The starting design is a nanobody against a PadR family transcriptional regulator from Bacillota. Nothing here was measured at the bench: structures and outcomes alike are computed predictions.

Target: MNAQFKKGALELCVLSQLALRDQYGYELTENISKEMKLAAGTLYLILKRLRDEEYVETYLVEAGEGPARKYYHLTVKGWAYQEQLKKEWFDFTAAVERLIVSKESK

Starting design: QVQLQESGGGLVQAGGSLRLSCATSTHTLDSYEMAWFRQAPGKEREFVAVLYAISGTTDYANSVKNRFTISRDNAKNTVYLQMNSLKPEDTAVYYCAANLVPRGGGPGPPLINWGQGTQVTVSS

Modelled complex:
């Protein structure tokens, strides 16, 4: 996948994945990696930015014998932002498709 | 799923104040992120205020910052929106929203539950 296309969509993908359920960092990385090749460090930088903007919160869950897991939770503000970005993305992709699918009618 | 019922809307003169209430069906209100949204006729629903469950902090849309205050009363299982210095642009249906944050962790559907809304009309 072209790196420039990924830059435009990755934040929305992270937000939309968290809109499905709270996820810990490895789980989120794994789910996104099913669809696109991205370094885990890139995803953690996005998550840090989203937390700093208060679109995402974190909490720890104690495992019985394993290390505590940091879960990422989409806030209501983050949900509203994700819905707005999703609409803008669909409008953008529709516009791009009109321009790259050549029509001579006008 | 948590049930939400807004009240306290009405007609008010510009510069006036109103306090909206959101009664909730939960006894664990502090497990929810609580928010207010509003929708003016012909416009999309917009964010107004949020009270974060985990951090306990609040945030506001720029258009209402320093005029509106979100708060909660856990004993009454109720969330409030104090609206001061009201403007005609604040005219909208105001919706309470709730998002459960599982403190135990693990997968669960993060569902935004909405109230039915209360009308606020600010006359000039």
């Amino acid at each position: 996948m072209n790196a420039q296309f990924k830059k435009g969509a990755l934040e929305l993908c992270v937000l939309s994945q968290l809109a499905l359920r709270d996820q810990y960092g490895y789980e989120l990385t794994e789910n996104i990696s099913k669809e696109m090749k991205l370094a885990a460090g890139t995803l953690y930088l996005i998550l840090k930015r989203l937390r700093d903007e208060e679109y995402v919160e974190t909490y720890l869950v104690e495992a019985g014998e394993g290390p505590a897991r940091k879960y990422y939770h989409l806030t209501v503000k983050g949900w509203a932002y994700q819905e707005q970005l999703k609409k803008e993305w669909f409008d953008f992709t529709a516009a791009v498709e009109r321009l790259i699918v050549s029509k001579e009618s006008k | 799923q948590v049930q939400l019922q807004e009240s306290g809307g009405g007609l008010v003169q510009a510069g006036g104040s109103l306090r909206l209430s959101c009664a909730t069906s939960t006894h664990t209100l502090d497990s929810y992120e609580m928010a207010w949204f509003r929708q003016a006729p012909g416009k999309e629903r917009e964010f107004v205020a949020v009270l974060y469950a985990i951090s306990g902090t609040t945030d506001y849309a720029n258009s209402v910052k320093n005029r509106f205050t979100i708060s909660r009363d856990n004993a009454k299982n109720t969330v409030y929106l104090q609206m001061n210095s009201l403007k005609p642009e604040d005219t909208a249906v105001y919706y309470c929203a709730a998002n459960l944050v599982p403190r135990g962790g693990g997968p669960g559907p993060p569902l935004i539950n909405w109230g039915q809304g209360t009308q606020v009309t600010v006359s000039s």

Numbering runs sequentially along each chain, with no antibody scheme. The nanobody's framework lies against a target helix, with F37 on the target's V76 and A80, W114 on its W79, and E44 on its K87. In CDR1, E33 and A35 also meet the target's V76. CDR2 faces the target's acidic E54 and E57 and basic K77, while CDR3 reaches its H73, A19 and L20.

## Trial 1: P110I

In CDR3, P110 rests against the target's A19 and L20. With isoleucine here, computed binding goes up, and the variant becomes the working design. I110 packs against the target's A19 and forms a backbone-to-backbone hydrogen bond with it, while the binder's S55 gains a backbone hydrogen bond to the target's E57. Proline lacks a backbone NH, so freeing that group may help the loop pair with the target.

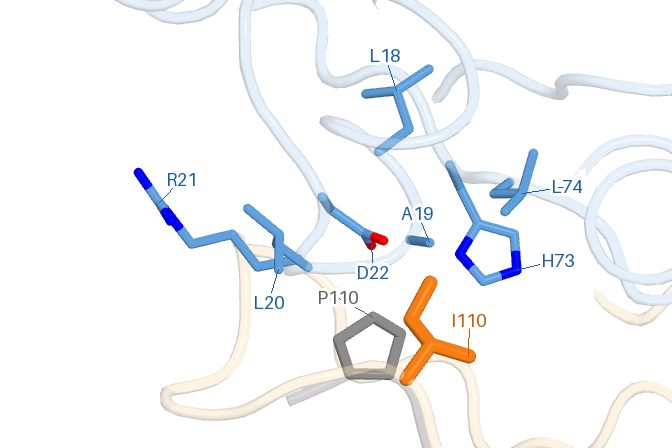
P110I near the target's A19 and L20, with the old side chain gray, the new one orange and target residues blue. Only one of the repeated predictions is pictured each time, with dashes for its possible hydrogen bonds; the text counts only contacts that most of the models share.

## Trial 2: D59P

The binder's D59, in CDR2, makes a salt bridge with the target's K77 but sits near the like-charged E54. Proline lowers predicted affinity and is set aside. The model cannot place this variant with confidence, so its contacts are unknown. Losing the charge that pairs with the target's K77 is a plausible cause.

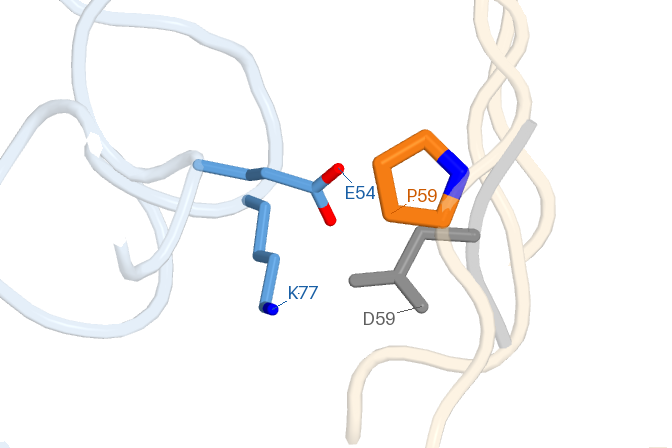
D59P with the target's E54 and K77.

## Trial 3: R103A

R103 in CDR3 only grazes the target's Y59 and V61. Trimming it to alanine leaves computed binding about level, and the arginine stays. A103 has no consistent contact, and the backbone bond from the binder's I110 moves from the target's A19 to L20. The long side chain seems to contribute little.

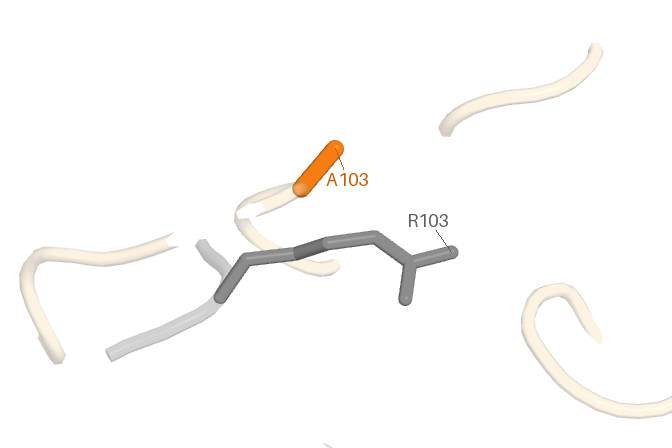
R103A, with the old binder overlaid on the new pose and no target residue near enough to draw.

## Trial 4: Y52L

Y52 in CDR2 lies against the target's E54, E57 and T75 and hydrogen-bonds to the E54 backbone. Leucine makes predicted affinity much higher and joins the working design. L52 keeps the same packing partners without the hydrogen bond. The binder's D59 now packs against the target's E54 and K77 without the earlier close approach of like charges, and I110 reaches the target's W79. A compact nonpolar side chain probably lets the surfaces settle together better than the bulky ring does.

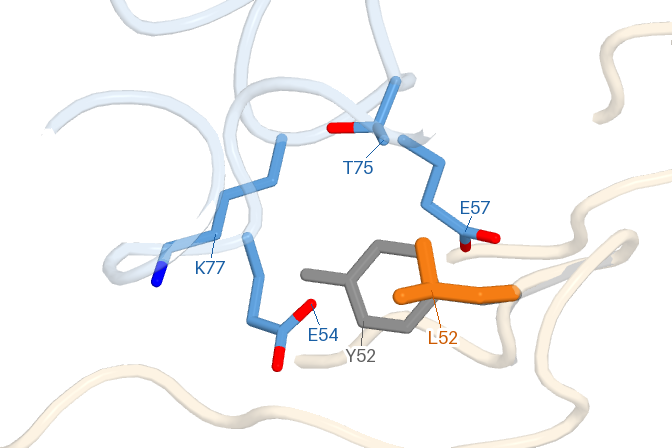
Y52L among the target's E54, E57, T75 and K77.

## Trial 5: N99Q

In the working design, N99 of CDR3 leans on the target's V76. Lengthening it to glutamine has no clear effect on computed binding, so asparagine remains. Q99 hydrogen-bonds to the target's H73 and the L74 backbone, but the binder's I110 loses touch with the target's W79. The gains and the loss may cancel.

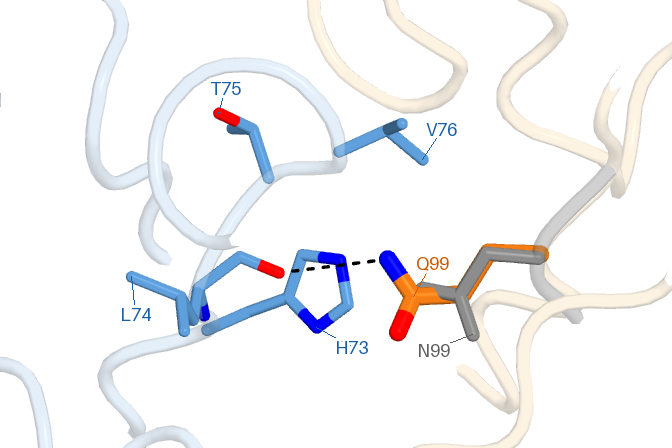
N99Q beside the target's H73, L74 and V76.

## Trial 6: P107G

P107 in CDR3 has no lasting contact with the target. Computed binding goes up with glycine, which is carried forward. G107 merely brushes the target's L20 and R21, but the binder's neighbouring G106 gains a backbone-to-backbone hydrogen bond with the target's D22. The benefit is probably indirect, with a more flexible backbone letting the loop reach that partner.

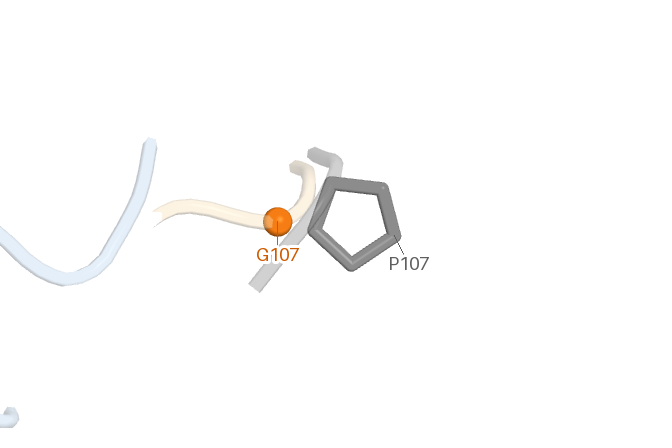
P107G, with no target residue close enough to show.

## Trial 7: N99Q

Glutamine is tried again, now alongside G107, in place of an N99 that still touches the target's V76. Predicted affinity is essentially unchanged, and the substitution is not kept. Q99 again bonds to the target's H73 and L74 backbone, while the binder's E33 loses its hydrogen bond and packing with H73. One binder residue appears simply to take over from another.

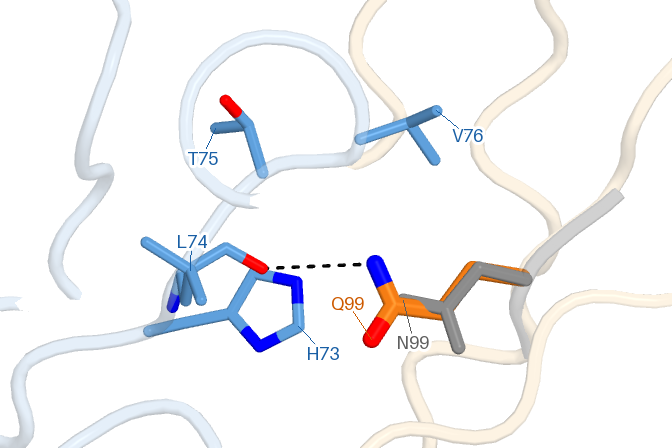
N99Q with the target's H73, L74, T75 and V76.

## Trial 8: G108N

G108 in CDR3 makes only glancing contact with the target's L20 and R21. With asparagine, computed binding holds steady, and the working design keeps glycine. N108 touches the same residues just as lightly, so its amide apparently finds no useful partner.

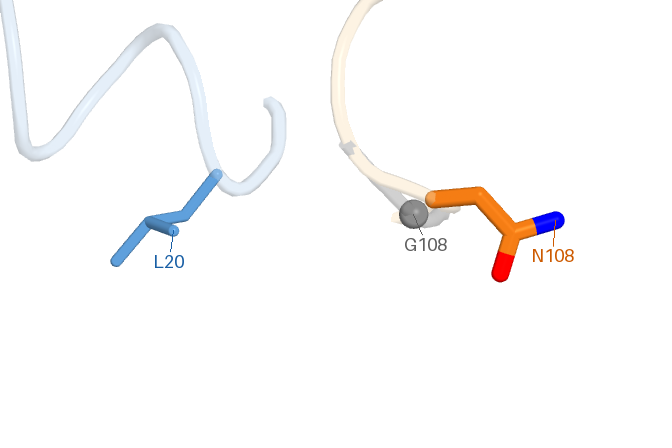
G108N near the target's L20.

## Trial 9: L52N

The binder's L52, packed against the target's E54, E57 and T75, becomes asparagine. Predicted affinity is lower, so leucine stays. N52 hydrogen-bonds to the target's E54 and still touches E57, but no longer packs on E54 or T75. The binder's D59 again sits close to the target's like-charged E54. Polar bonding seems a poor trade for nonpolar packing here.

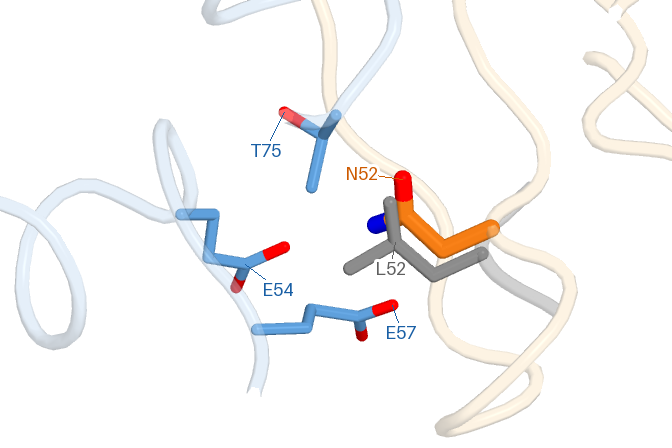
L52N with the target's E54, E57 and T75.

## Trial 10: I54P

The binder's I54, in CDR2, packs against the target's E57, Y59 and H73 and makes a backbone hydrogen bond to E57. Computed binding goes down with proline, which is dropped. P54 has no stable contact, and the binder's S55 also loses its backbone bond to the target's E57. Proline likely both removes packing and disturbs the loop's pairing with this strand.

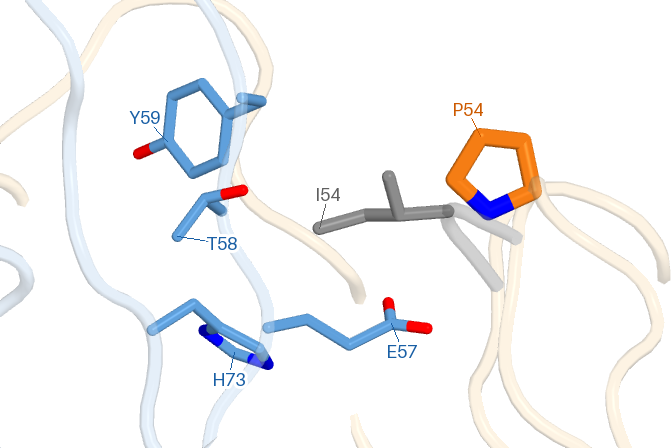
I54P beside the target's E57, Y59 and H73.

## Trial 11: D59K

The binder's D59 now packs against the target's E54 and K77, with a salt bridge to K77. Reversing its charge sends computed binding sharply down, and aspartate is retained. K59 forms a salt bridge with the target's E54 but loses K77. Together with the proline result, this suggests that pairing with K77 matters and that a bridge to E54 cannot replace it.

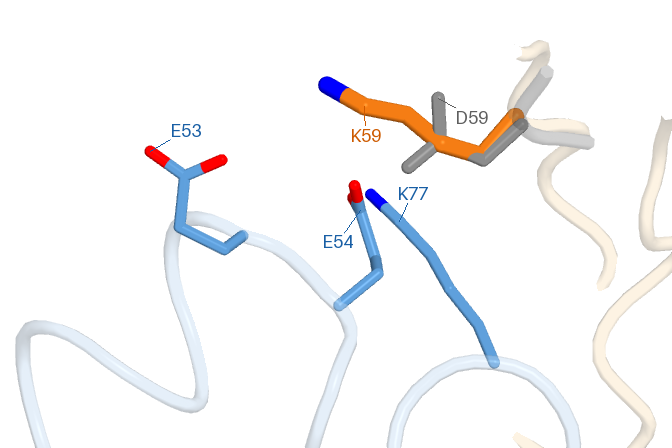
D59K with the target's E53, E54 and K77.

## Trial 12: L52K

Lysine replaces the binder's L52, which contacts the target's E54, E57 and T75. The variant has lower predicted affinity and is not adopted. K52 makes a salt bridge with the target's E54 and packs on E57 and T75, but the binder's E33 loses the target's H73. Tyrosine, asparagine and lysine all bond to the target's E54 and all leave the binder's D59 near that like charge, which may be why leucine does better.

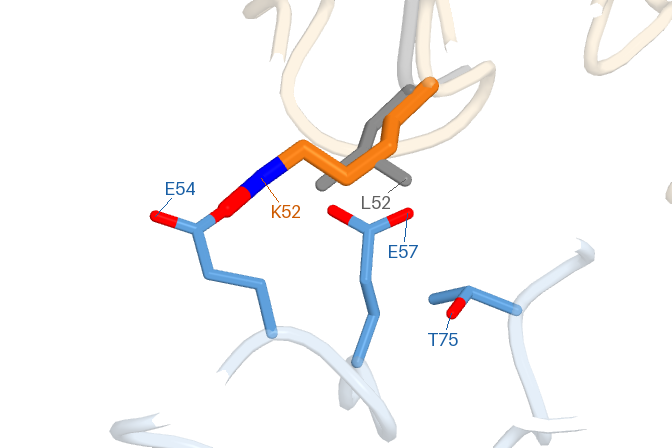
L52K against the target's E54, E57 and T75.

## Trial 13: G108V

The binder's G108, at the fringe of the target's L20 and R21, is changed to valine. Computed binding stays about the same, and glycine remains. V108 only skims those residues. Since neither a polar nor a nonpolar replacement matters, this position probably lies outside the main interface.

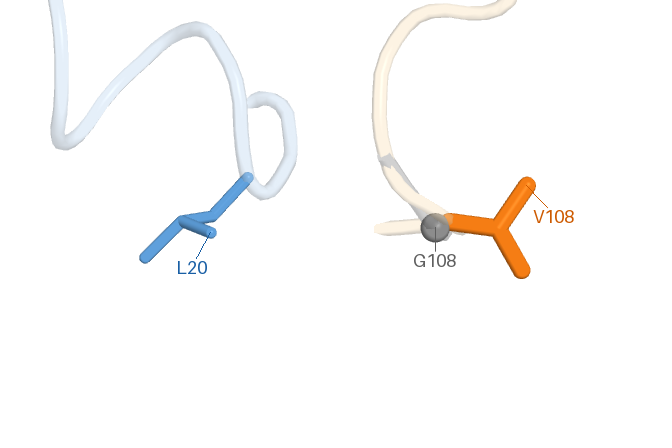
G108V near the target's L20.

## Trial 14: G105I

G105 in CDR3 hydrogen-bonds through its backbone to the target's Y59. Isoleucine brings computed binding down and is discarded. I105 loses that bond and only brushes the target's V61 and Y71, while the binder's R103 comes away from Y59. A branched side chain may prevent the close approach that glycine allows.

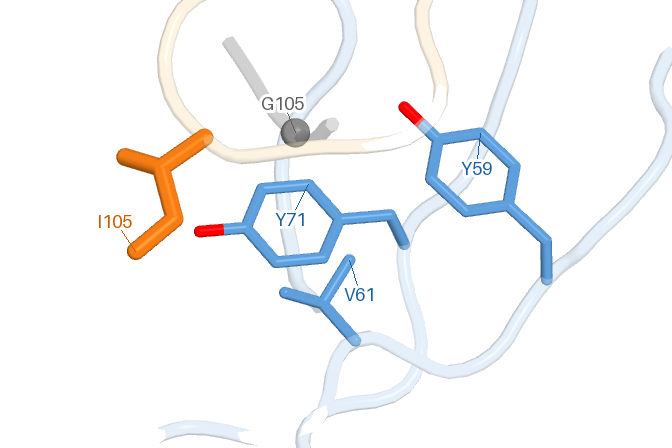
G105I with the target's Y59, V61 and Y71.

## Trial 15: S55K

S55 in CDR2 hydrogen-bonds to the target's E57 through both backbone and side chain. Predicted affinity is comparable with lysine, and serine stays. K55 keeps the backbone bond, gives up the side-chain bond and adds a salt bridge with the target's E54. This looks like an even exchange.

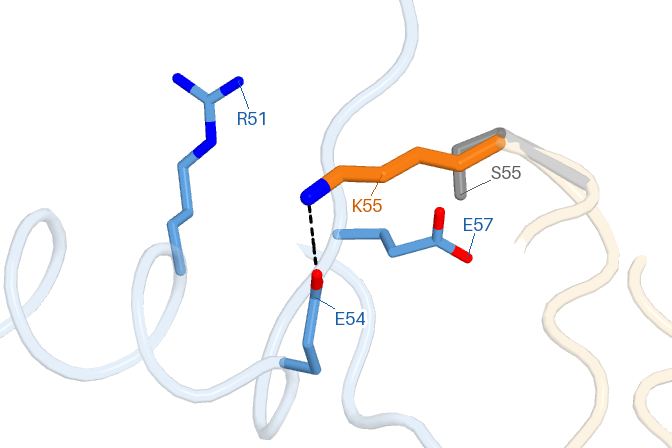
S55K near the target's R51, E54 and E57.

## Trial 16: I54K

The binder's I54, which spans the target's E57, Y59 and H73, is replaced by lysine. Computed binding goes down, so the working design is unchanged. Despite the acidic residues nearby, K54 finds no steady partner, and the binder's L52 loses its packing on the target's E54 and E57. As with proline, removing isoleucine's nonpolar bulk seems to loosen neighbouring CDR2 contacts too.

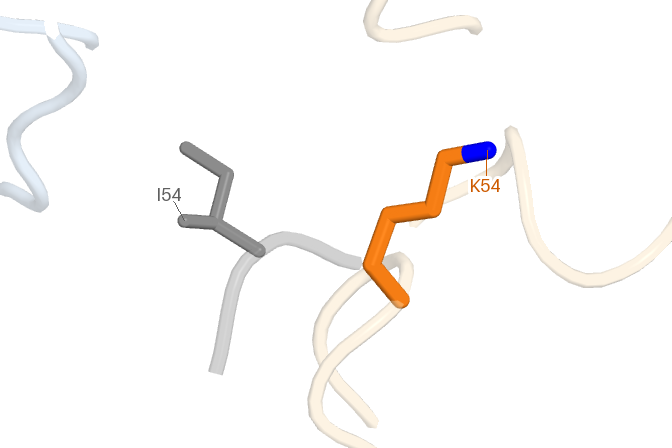
I54K, with the old binder superimposed on the new pose and no target residue within drawing range.

## Trial 17: I112V

I112 in CDR3 sits against the target's V76 and W79. Shortening it to valine makes little difference to predicted affinity, and isoleucine is kept. V112 loses the target's V76 but holds W79, which may be the more important contact.

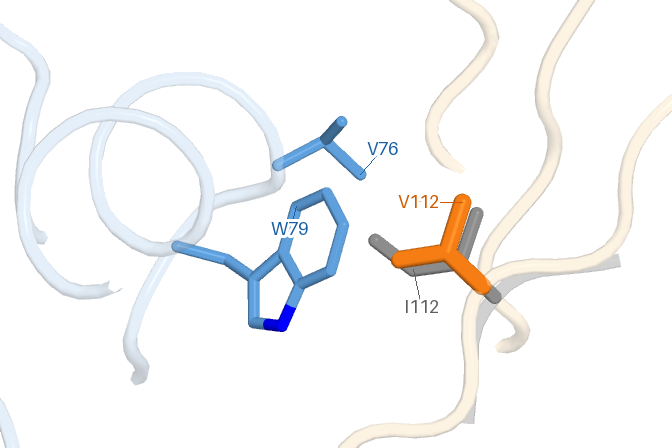
I112V with the target's V76 and W79.

## Trial 18: A53I

A53 in CDR2 makes only slight contact with the target's E57. With isoleucine, computed binding is much as before, and alanine remains. I53 is no more engaged, suggesting that the extra bulk has nothing to fill.

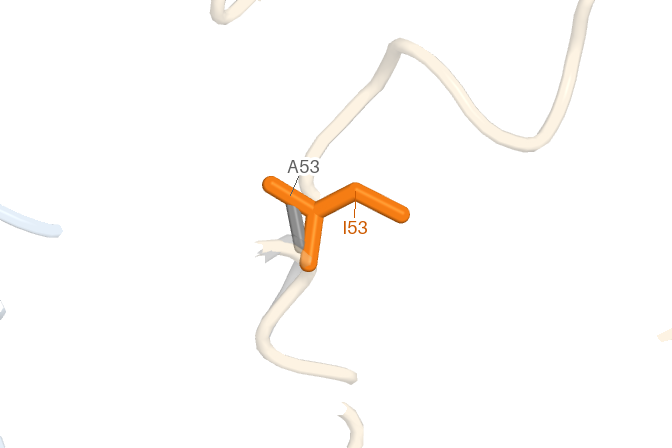
A53I, with no target residue near enough to appear.

## The resulting design

The best design overall combines P110I, Y52L and P107G. Its predicted affinity is much higher than that of the starting design, and its interface is modelled with confidence.

Sequence: QVQLQESGGGLVQAGGSLRLSCATSTHTLDSYEMAWFRQAPGKEREFVAVLLAISGTTDYANSVKNRFTISRDNAKNTVYLQMNSLKPEDTAVYYCAANLVPRGGGGGPILINWGQGTQVTVSS

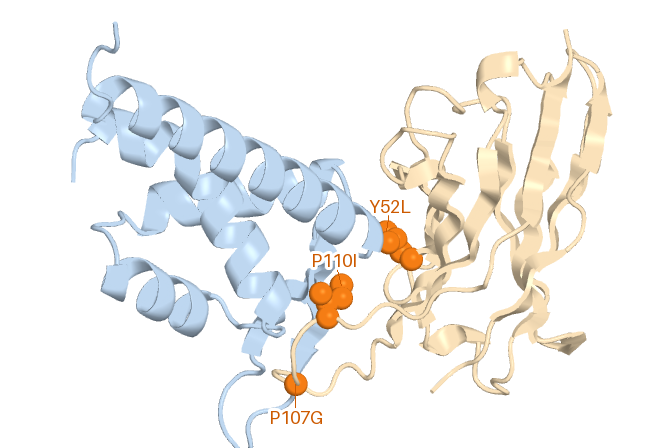
The final complex, with the target pale blue, the binder pale orange and the substituted side chains as orange spheres.

## What the target wants

The predictions favor a nonpolar face over the target's V76, W79 and A80, supplied here by the binder's A35, F37, I110, I112 and W114, though the CDR1 and framework contacts were never varied. In CDR2 they favor leucine at 52 against the target's E54, E57 and T75, isoleucine at 54 across its E57, Y59 and H73, and aspartate at 59 to pair with its K77. In CDR3 they favor backbone hydrogen bonds to the target's A19, D22 and Y59, supported by isoleucine at 110 and glycine at 105 and 107. Binder positions 53, 55, 99, 103, 108 and 112 tolerate the replacements tried.

The models argue against proline at binder positions 54, 59, 107 and 110, bulk at 105, and aromatic or polar residues at 52. They also discourage answering the target's acidic patch with lysine, which never raises predicted affinity and lowers it at binder positions 52, 54 and 59.